# Designing a minibinder for an ArsR family transcriptional regulator

The target is an ArsR family transcriptional regulator, or a domain of one: MTQQASLFVTDPTAARALRQDHTLLGLFVSPQSPSDLAPRLGMAPSLVHHHARRLTDLGLLFEQRREGGRVYFQLAAREFRVPSNLLPPEDTQGNGTADLHELSKGFLRAYGRSWAQLHDSEEDVYGFGDAEHPAAPMTPPDAPSPEGHPTHLDRLTLHLTPARYQRLARALSALLDEASAEGHSEGGQPCTLAVLAYREVPGPALSLSRSINSFLGAQQ

The starting binder has 91 residues: SYIKLYLKDGKLFMNYDGKDYEAELLETFETDEEIVINAIVEVDGEEYFILAVIPKSDLSDSLHYQVTNEDNDLLAKGGEDASEVLEEYYS

Predicted structure:
Amino acid sequence: MTQQASLFVTDPTAARALRQDHTLLGLFVSPQSPSDLAPRLGMAPSLVHHHARRLTDLGLLFEQRREGGRVYFQLAAREFRVPSNLLPPEDTQGNGTADLHELSKGFLRAYGRSWAQLHDSEEDVYGFGDAEHPAAPMTPPDAPSPEGHPTHLDRLTLHLTPARYQRLARALSALLDEASAEGHSEGGQPCTLAVLAYREVPGPALSLSRSINSFLGAQQ
Amino acid sequence: SYIKLYLKDGKLFMNYDGKDYEAELLETFETDEEIVINAIVEVDGEEYFILAVIPKSDLSDSLHYQVTNEDNDLLAKGGEDASEVLEEYYS
Repeated sequence: MTQQASLFVTDPTAARALRQDHTLLGLFVSPQSPSDLAPRLGMAPSLVHHHARRLTDLGLLFEQRREGGRVYFQLAAREFRVPSNLLPPEDTQGNGTADLHELSKGFLRAYGRSWAQLHDSEEDVYGFGDAEHPAAPMTPPDAPSPEGHPTHLDRLTLHLTPARYQRLARALSALLDEASAEGHSEGGQPCTLAVLAYREVPGPALSLSRSINSFLGAQQ
Repeated sequence: SYIKLYLKDGKLFMNYDGKDYEAELLETFETDEEIVINAIVEVDGEEYFILAVIPKSDLSDSLHYQVTNEDNDLLAKGGEDASEVLEEYYS
């Protein structure tokens, strides 16, 4: 059996695993043994093996080879395509939202680590507006301290047409595609960049809002 | 709960509260200094995860091991000194 370029997934259990175990699955792009992966995961090797067998039974991994008493698993495909309506949103509550929860935990850890390094001239900015009183434009901060701030949270709420929303979402994805294609920096630190975009439930929401958790003191 | 591991006739067993359960061996290999065994054991529908080593310098059934649950909590240890392999997973 060999790794495929793409697989179509219609089994709801496999689709849930793609959401819940995305990071683990990514470690198997090349063939890997549980014993070799376990130190990087902080998990017992047999627990890693247990997860790898479960993912194999779901068709997401396959046993690529056995060598020297080790078992090597590999990701079954480089991409998986899932019908968007296969899993309802409620089915992912508590069980399938682990990635969003882990992103928020990671952000808060990074923010907490940096907090003691903040200076009293560094500021978070919260702008408020509505349709008749737009929030003032915010200039993105330059790096105001030599150490820099390790977190960035930028939020914008606008009323957009579907076409304009789609263009913005595609442009944000294109920035991530560019970064992914450039790859890792030699000697770099682990960084996570995430983009969340969504249409809210329609209503009489008239606020325009922007918030940036960053420094404004260096602008002057 | 009482948990102790032992080898018998090339098989790995876990004594769990006075009853013996045979472990499924998943990977068994050698480093320069140790024989390494990764295994799973099921007790009444619950799974326990084993990393066990035998130092090549002391093959007289000196089993060093760690047992964890599905949440990766350490439930039991055997053997006194951490091996290089055991330290990789818990350091």

The target site includes helical residues P34, S35, P45, S46, L47, H49, H50 and R53, strand residues R70 and V71, and loop residues G42 to A44, G68 and G69. All structures and outcomes here come from computation, with nothing measured by experiment. Each round modifies the parent sequence, meaning the best design up to that point.

## Round 1

Binder L26 rests against target S46 and H49, while binder Y89 touches target A38, P39 and P45 and hydrogen-bonds to the S35 backbone. Is L26S+Y89D an improvement over the parent sequence?

Result: No, it is predicted to be a large step backward. Binder S26 reaches only target H49, and D89 makes no lasting contact. Both smaller, polar side chains probably bury less surface.

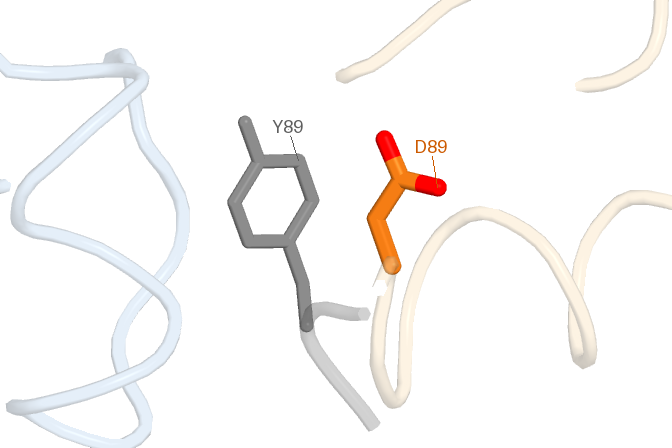
Y89D, with the old side chain gray and the new one orange; target residues, blue in these close-ups, are too distant to appear. The close-ups each come from a single predicted structure, whose polar contacts are dashed; a bond that most other predictions lack is treated as absent in the text.

## Round 2

Binder E27 hydrogen-bonds to target S35 and the S35 and V71 backbones, and touches P34 and R70. Binder F29 lies against target S35, G69 and R70. Does E27Y+F29T loosen the hold on the target?

Result: Yes, the predicted hold is greatly reduced, and no reliable bound arrangement emerges. Losing the carboxylate, the aromatic ring or both could be responsible.

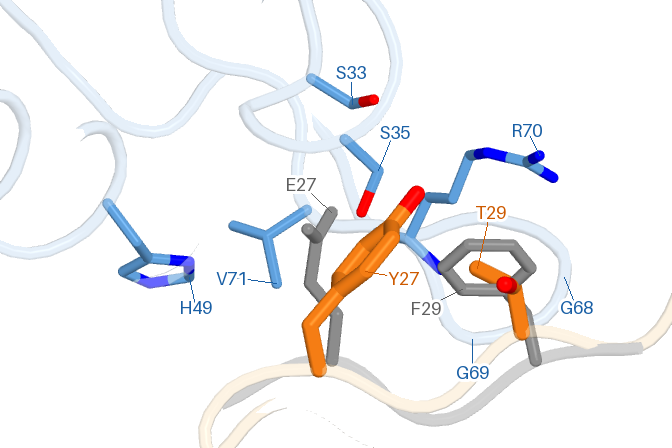
E27Y+F29T overlaid on the parent pose, near target S35, G69, R70 and V71.

## Round 3

Binder K19 lies outside the interface, and F29 covers target S35, G69 and R70. Does K19E+F29K retain less affinity than the parent sequence?

Result: Yes, it is expected to retain far less, and its placement is uncertain. Lysine plausibly suits this spot poorly, trading a flat ring for a positive charge beside target R70.

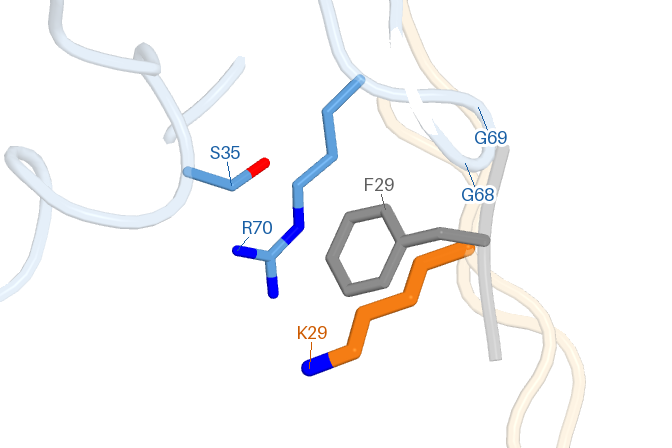
F29K near target S35, G68, G69 and R70.

## Round 4

Binder E24 forms a salt bridge with target R53, and the binder A39 backbone hydrogen-bonds to target S46. Binder N69 grazes target L47, and binder E88 touches target P39. What happens with E24Y+A39F+N69S+E88Q?

Result: Predicted binding gets much weaker, with no dependable model of the complex. Tyrosine cannot keep the salt bridge and phenylalanine may crowd target S46, but the replacements cannot be judged separately.

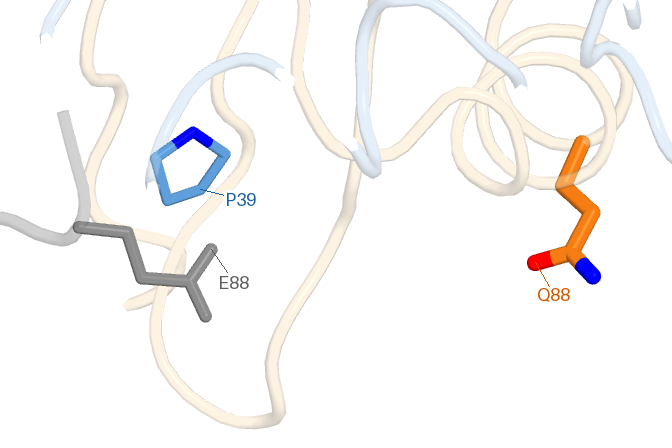
E88Q overlaid on the parent pose, beside target P39.

## Round 5

Binder F29 meets target S35, G69 and R70, and binder I40 meets target H50. Binder L25 and G78 have no regular target partner. Is L25I+F29W+I40S+G78N harmful or helpful to the complex?

Result: It is computed to be very harmful, leaving the binding mode unresolved. Tryptophan may be too large, serine may uncover target H50, or the other replacements may strain the binder's strands.

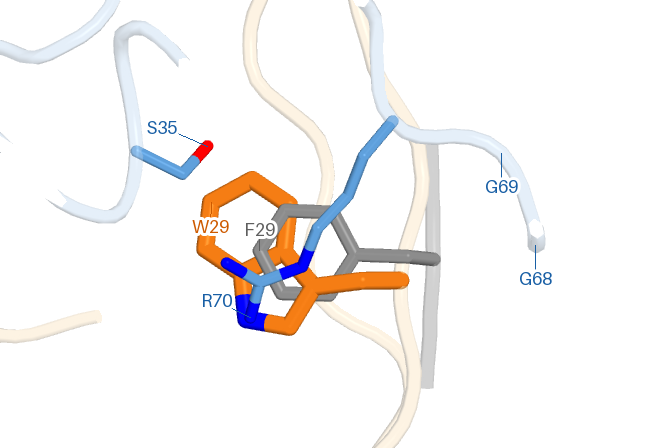
F29W near target S35, G68, G69 and R70.

## Round 6

Binder L26 contacts target S46 and H49, and binder E47 hydrogen-bonds to target H50. Does L26K+E47T improve on the parent sequence?

Result: No, the prediction is a major setback, without a trustworthy pose. Lysine would bring positive charge near target R53, and threonine may be too short to reach target H50.

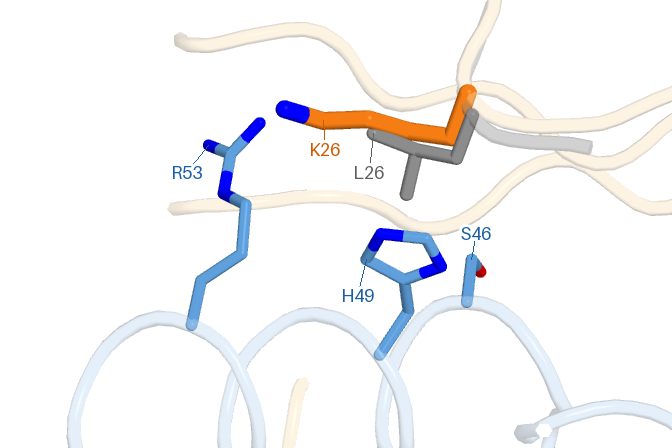
L26K overlaid on the parent pose, near target S46, H49 and R53.

## Round 7

Binder L26 sits against target S46 and H49, while binder T28 shares a backbone hydrogen bond with target G69. Does L26M+T28Q reduce the binder's grip?

Result: Yes, the modelled grip is reduced. Binder Q28 keeps the backbone bond, but M26 touches target H49 and R53 and leaves S46. Branched leucine may fit this helix surface better than flexible methionine.

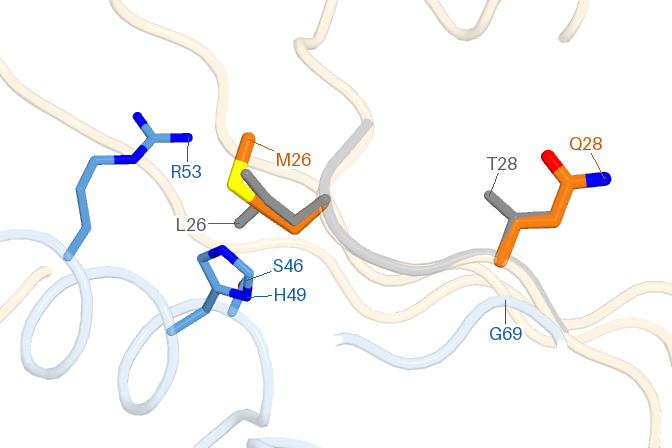
L26M+T28Q with target S46, H49, R53 and G69.

## Round 8

Binder L26 touches target S46 and H49, the binder A39 backbone bonds to target S46, and binder F49 covers target S46, L47 and H50. Binder Y90 brushes target A44. Is affinity lower with L26P+A39L+F49N+Y90T?

Result: Yes, predicted affinity is far lower, and the binder cannot be placed reliably. Proline may distort its strand, and asparagine gives up a broad nonpolar face.

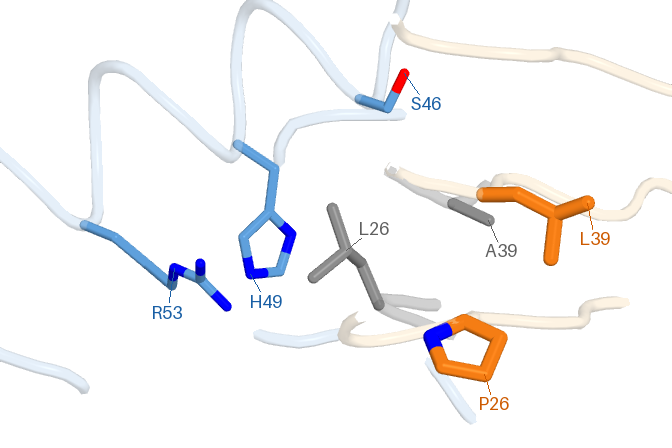
L26P+A39L overlaid on the parent pose, near target S46, H49 and R53.

## Round 9

Binder N38 hydrogen-bonds to target S35 and touches P45 and S46. Binder L75 is away from the target. What does N38S+L75V do to binding?

Result: Predicted binding improves, and this becomes the parent sequence. Binder S38 hydrogen-bonds to the target S46 backbone, binder E27 gains contact with target H49, and V75 stays out of the interface. The shorter serine may let the helix settle more comfortably, though L75V could contribute indirectly.

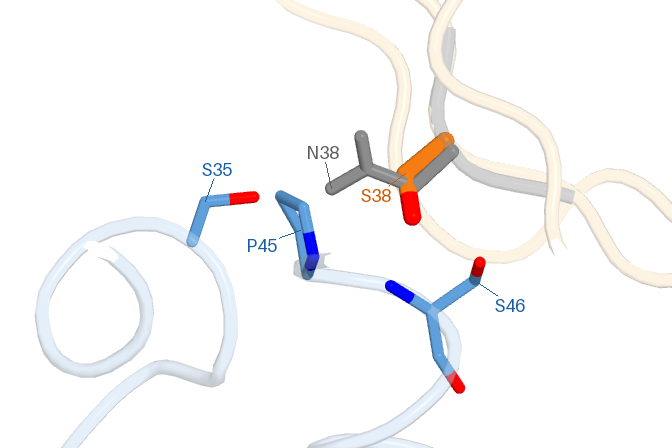
N38S with target S35, P45 and S46.

## Round 10

Binder T28 pairs with target G69 backbone to backbone, and binder L51 leans on target P45. Does T28Q+L51D harm or help the complex?

Result: It is predicted to help, and both replacements carry forward. Binder Q28 preserves the backbone bond. Binder D51 touches target P45 and S46 and hydrogen-bonds to the S46 side chain and backbone. Aspartate suits the exposed amides at the start of a helix, which may explain the gain.

There is also a cost. Binder S38 and A39 lose their hydrogen bonds to target S46, although S38 still touches it, and binder E47 loses its bond to target H50.

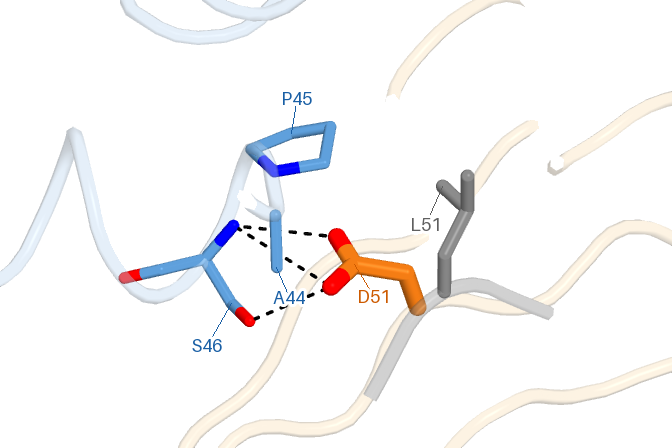
L51D with target A44, P45 and S46.

## Round 11

Binder L7 and L25 make no lasting target contact. Binder Q28 bonds to the target G69 backbone, and binder F29 lies on target S35, G69 and R70. Is L7K+L25I+Q28L+F29Y an improvement?

Result: No, it is a predicted step backward. Binder L28 keeps the backbone bond, and Y29 keeps the ring contacts while adding a hydrogen bond to target S35. However, binder E27 loses its bond to the target S35 backbone and its packing against V71, and binder Y89 leaves target P39. The new hydroxyl may disturb E27.

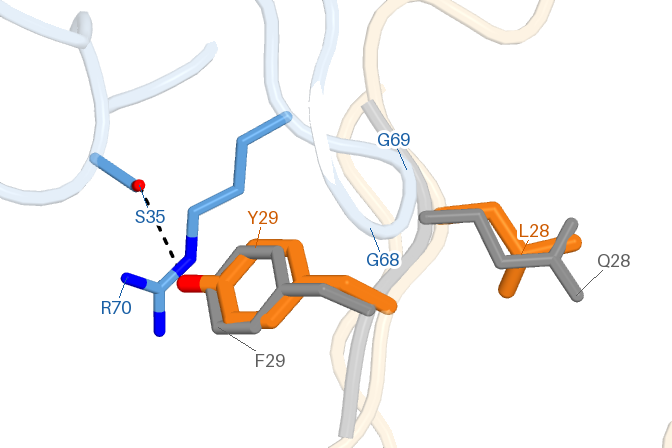
Q28L+F29Y with target S35, G68, G69 and R70.

## Round 12

Binder A39 only skims target S46, and binder T68 only skims target A44. Does A39L+T68I weaken the hold?

Result: Yes, the expected hold is much weaker. Binder I68 now rests against target A44, and L39 still hardly meets target S46. These contacts do not explain the loss; the added bulk may disturb the binder's own packing.

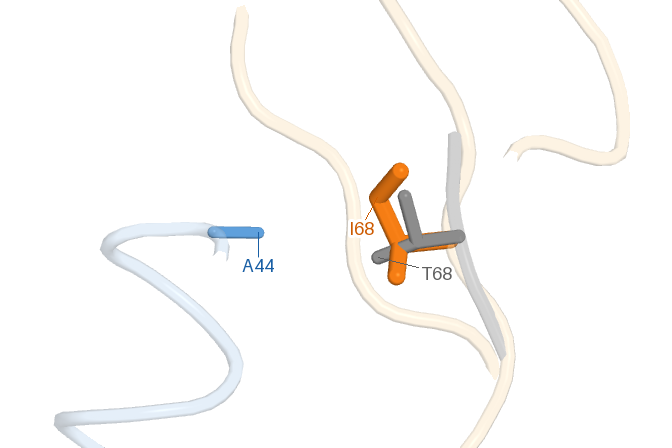
T68I beside target A44.

## Round 13

Binder L26 contacts target S46 and H49, and binder F29 contacts target S35, G69 and R70. Binder Y89 touches target P39 and P45, and binder S91 grazes target P39 and G42. Does L26E+F29H+Y89R+S91A retain less affinity than the parent sequence?

Result: Yes, far less is predicted. Binder E26 bridges to target R53 but leaves S46, while binder E24 loses its own R53 salt bridge. Binder H29 hydrogen-bonds to target R70 but leaves S35, and binder E27 loses its S35 backbone bond and V71 packing. Binder R89 only brushes target P39, and A91 drifts clear. The new polar contacts seem to displace existing ones.

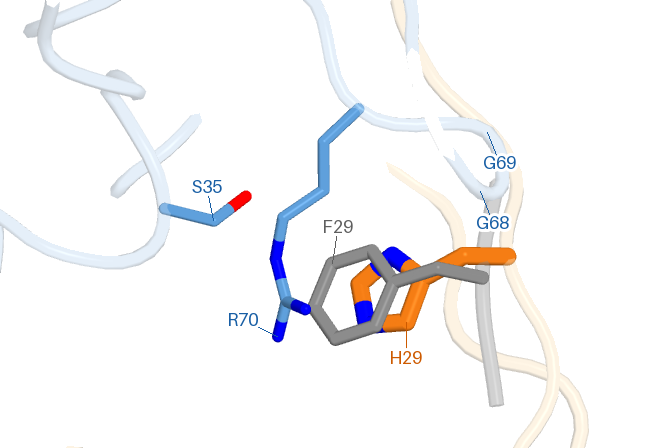
F29H with target S35, G68, G69 and R70.

## Round 14

Binder E27 hydrogen-bonds to target S35 and the S35 and V71 backbones, and touches H49, R70 and V71. Binder A39 lightly meets target S46. What follows from E27H+A39S?

Result: Modelled binding gets much weaker. Binder H27 touches target H49 and V71 and bonds to the G69 backbone, but glutamate's hydrogen bonds are gone. Binder S39 remains marginal, and I40 gains contact with target H50. Binder L26 leaves target H49, Q28 loses its bond to target G69, and binder I50 loses its backbone bond to target S46. Glutamate probably helps hold this strand in position.

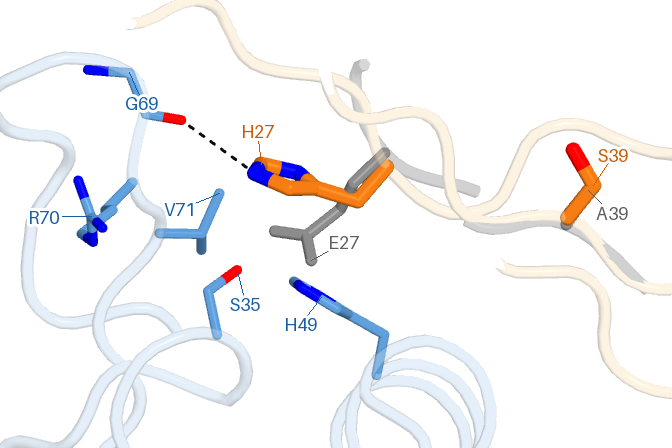
E27H+A39S with target S35, H49, G69, R70 and V71.

## Round 15

Binder F29 covers target S35, G69 and R70, and binder T68 brushes target A44. Is F29Y+T68H harmful or helpful?

Result: It is predicted to be harmful. Binder Y29 keeps the ring contacts and H68 settles against target A44. As in round 11, binder E27 loses its target S35 backbone bond and V71 packing. The recurrence points toward tyrosine, although it is not tested alone.

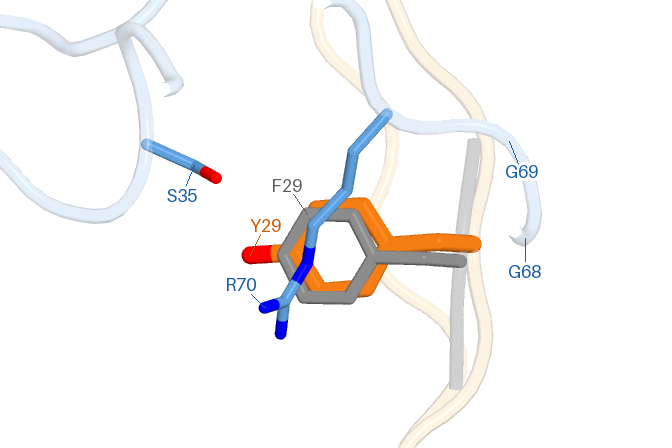
F29Y with target S35, G68, G69 and R70.

## Round 16

Binder F49 spans target S46, L47 and H50, while binder D51 touches target P45 and hydrogen-bonds to S46. Is F49T+D51L better than the parent sequence?

Result: No, it is computed to be far worse, with no credible bound pose. Earlier parent sequences dock reliably with L51, so losing the binder F49 ring probably adds to the cost of losing aspartate's bonds.

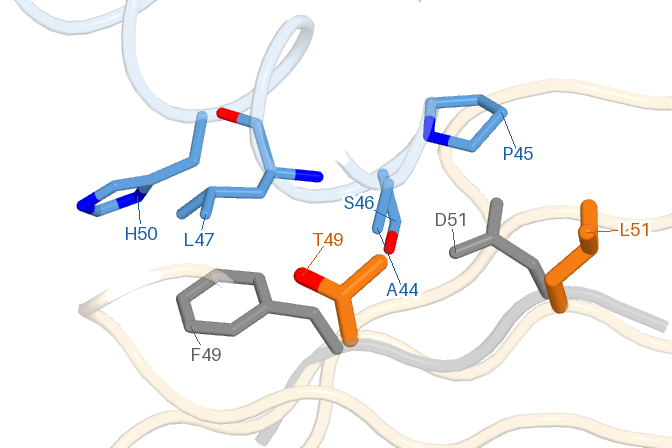
F49T+D51L overlaid on the parent pose, near target P45, S46, L47 and H50.

## Round 17

Binder L7 and E80, in strands, and E84 and E87, in a loop, have no persistent target contacts. Does L7K+E80Q+E84D+E87P reduce the hold?

Result: No, the predicted hold becomes firmer, and all these replacements are kept. None of the new residues engages the target. Binder Y89 leaves target P39 and P45, and binder Y90 leaves target A44, so those tail contacts appear dispensable here. The contacts do not explain the gain.

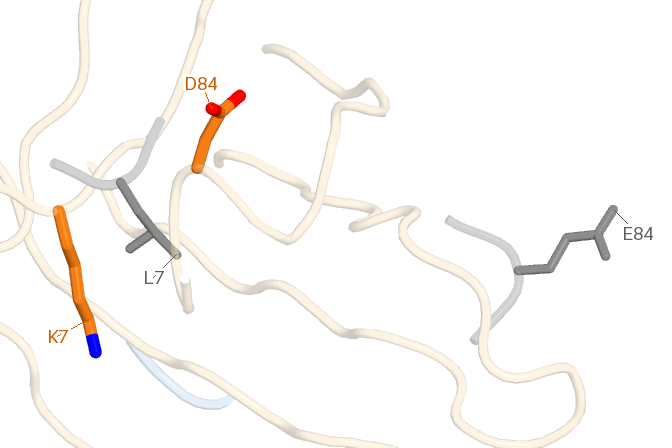
L7K and E84D, with no target residue near enough to draw.

## The final design

The best design overall comes from round 17 and carries L7K+T28Q+N38S+L51D+L75V+E80Q+E84D+E87P. It is predicted to bind far better than the starting binder, with a confidently modelled interface.

Its sequence is: SYIKLYKKDGKLFMNYDGKDYEAELLEQFETDEEIVISAIVEVDGEEYFIDAVIPKSDLSDSLHYQVTNEDNDLVAKGGQDASDVLPEYYS

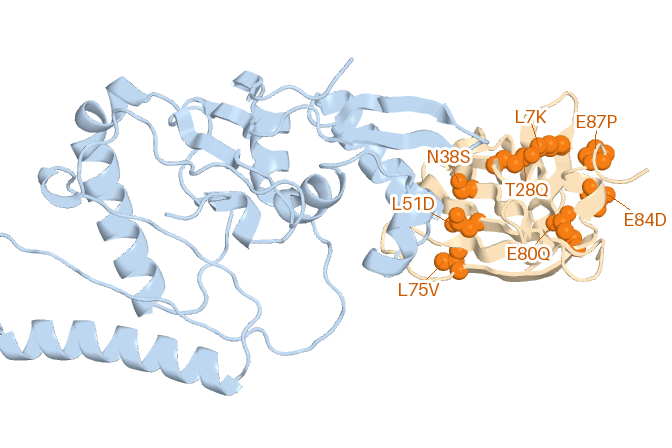
The final complex, with the target pale blue, the binder pale orange and side chains that differ from the start as orange spheres.

## What this target wants

Because replacements are always tested in groups, preferences at single positions are inferences.

Along the binder strand spanning positions 24 to 29, the predictions favor E24 for its salt bridge to target R53, and branched, nonpolar L26 against target S46 and H49. They favor the E27 carboxylate for hydrogen bonds to target S35 and V71, and the plain F29 ring over target S35, G69 and R70. Binder position 28 meets target G69 through its backbone, a bond that threonine, glutamine and leucine all support.

Around the start of the target helix bearing S46, the predictions favor small S38, hydrogen-bonding D51 and aromatic F49 on the binder, the last covering target L47 and H50. Binder T68 rests against target A44, and binder N72 hydrogen-bonds to the target G42 and A44 backbones, though no round tests a replacement for it.

The predictions disfavor designs that replace binder L26, E27, F29 or F49, or enlarge binder A39 or T68. They also disfavor adding a hydrogen bond or salt bridge at the expense of those that binder E24 and E27 already make.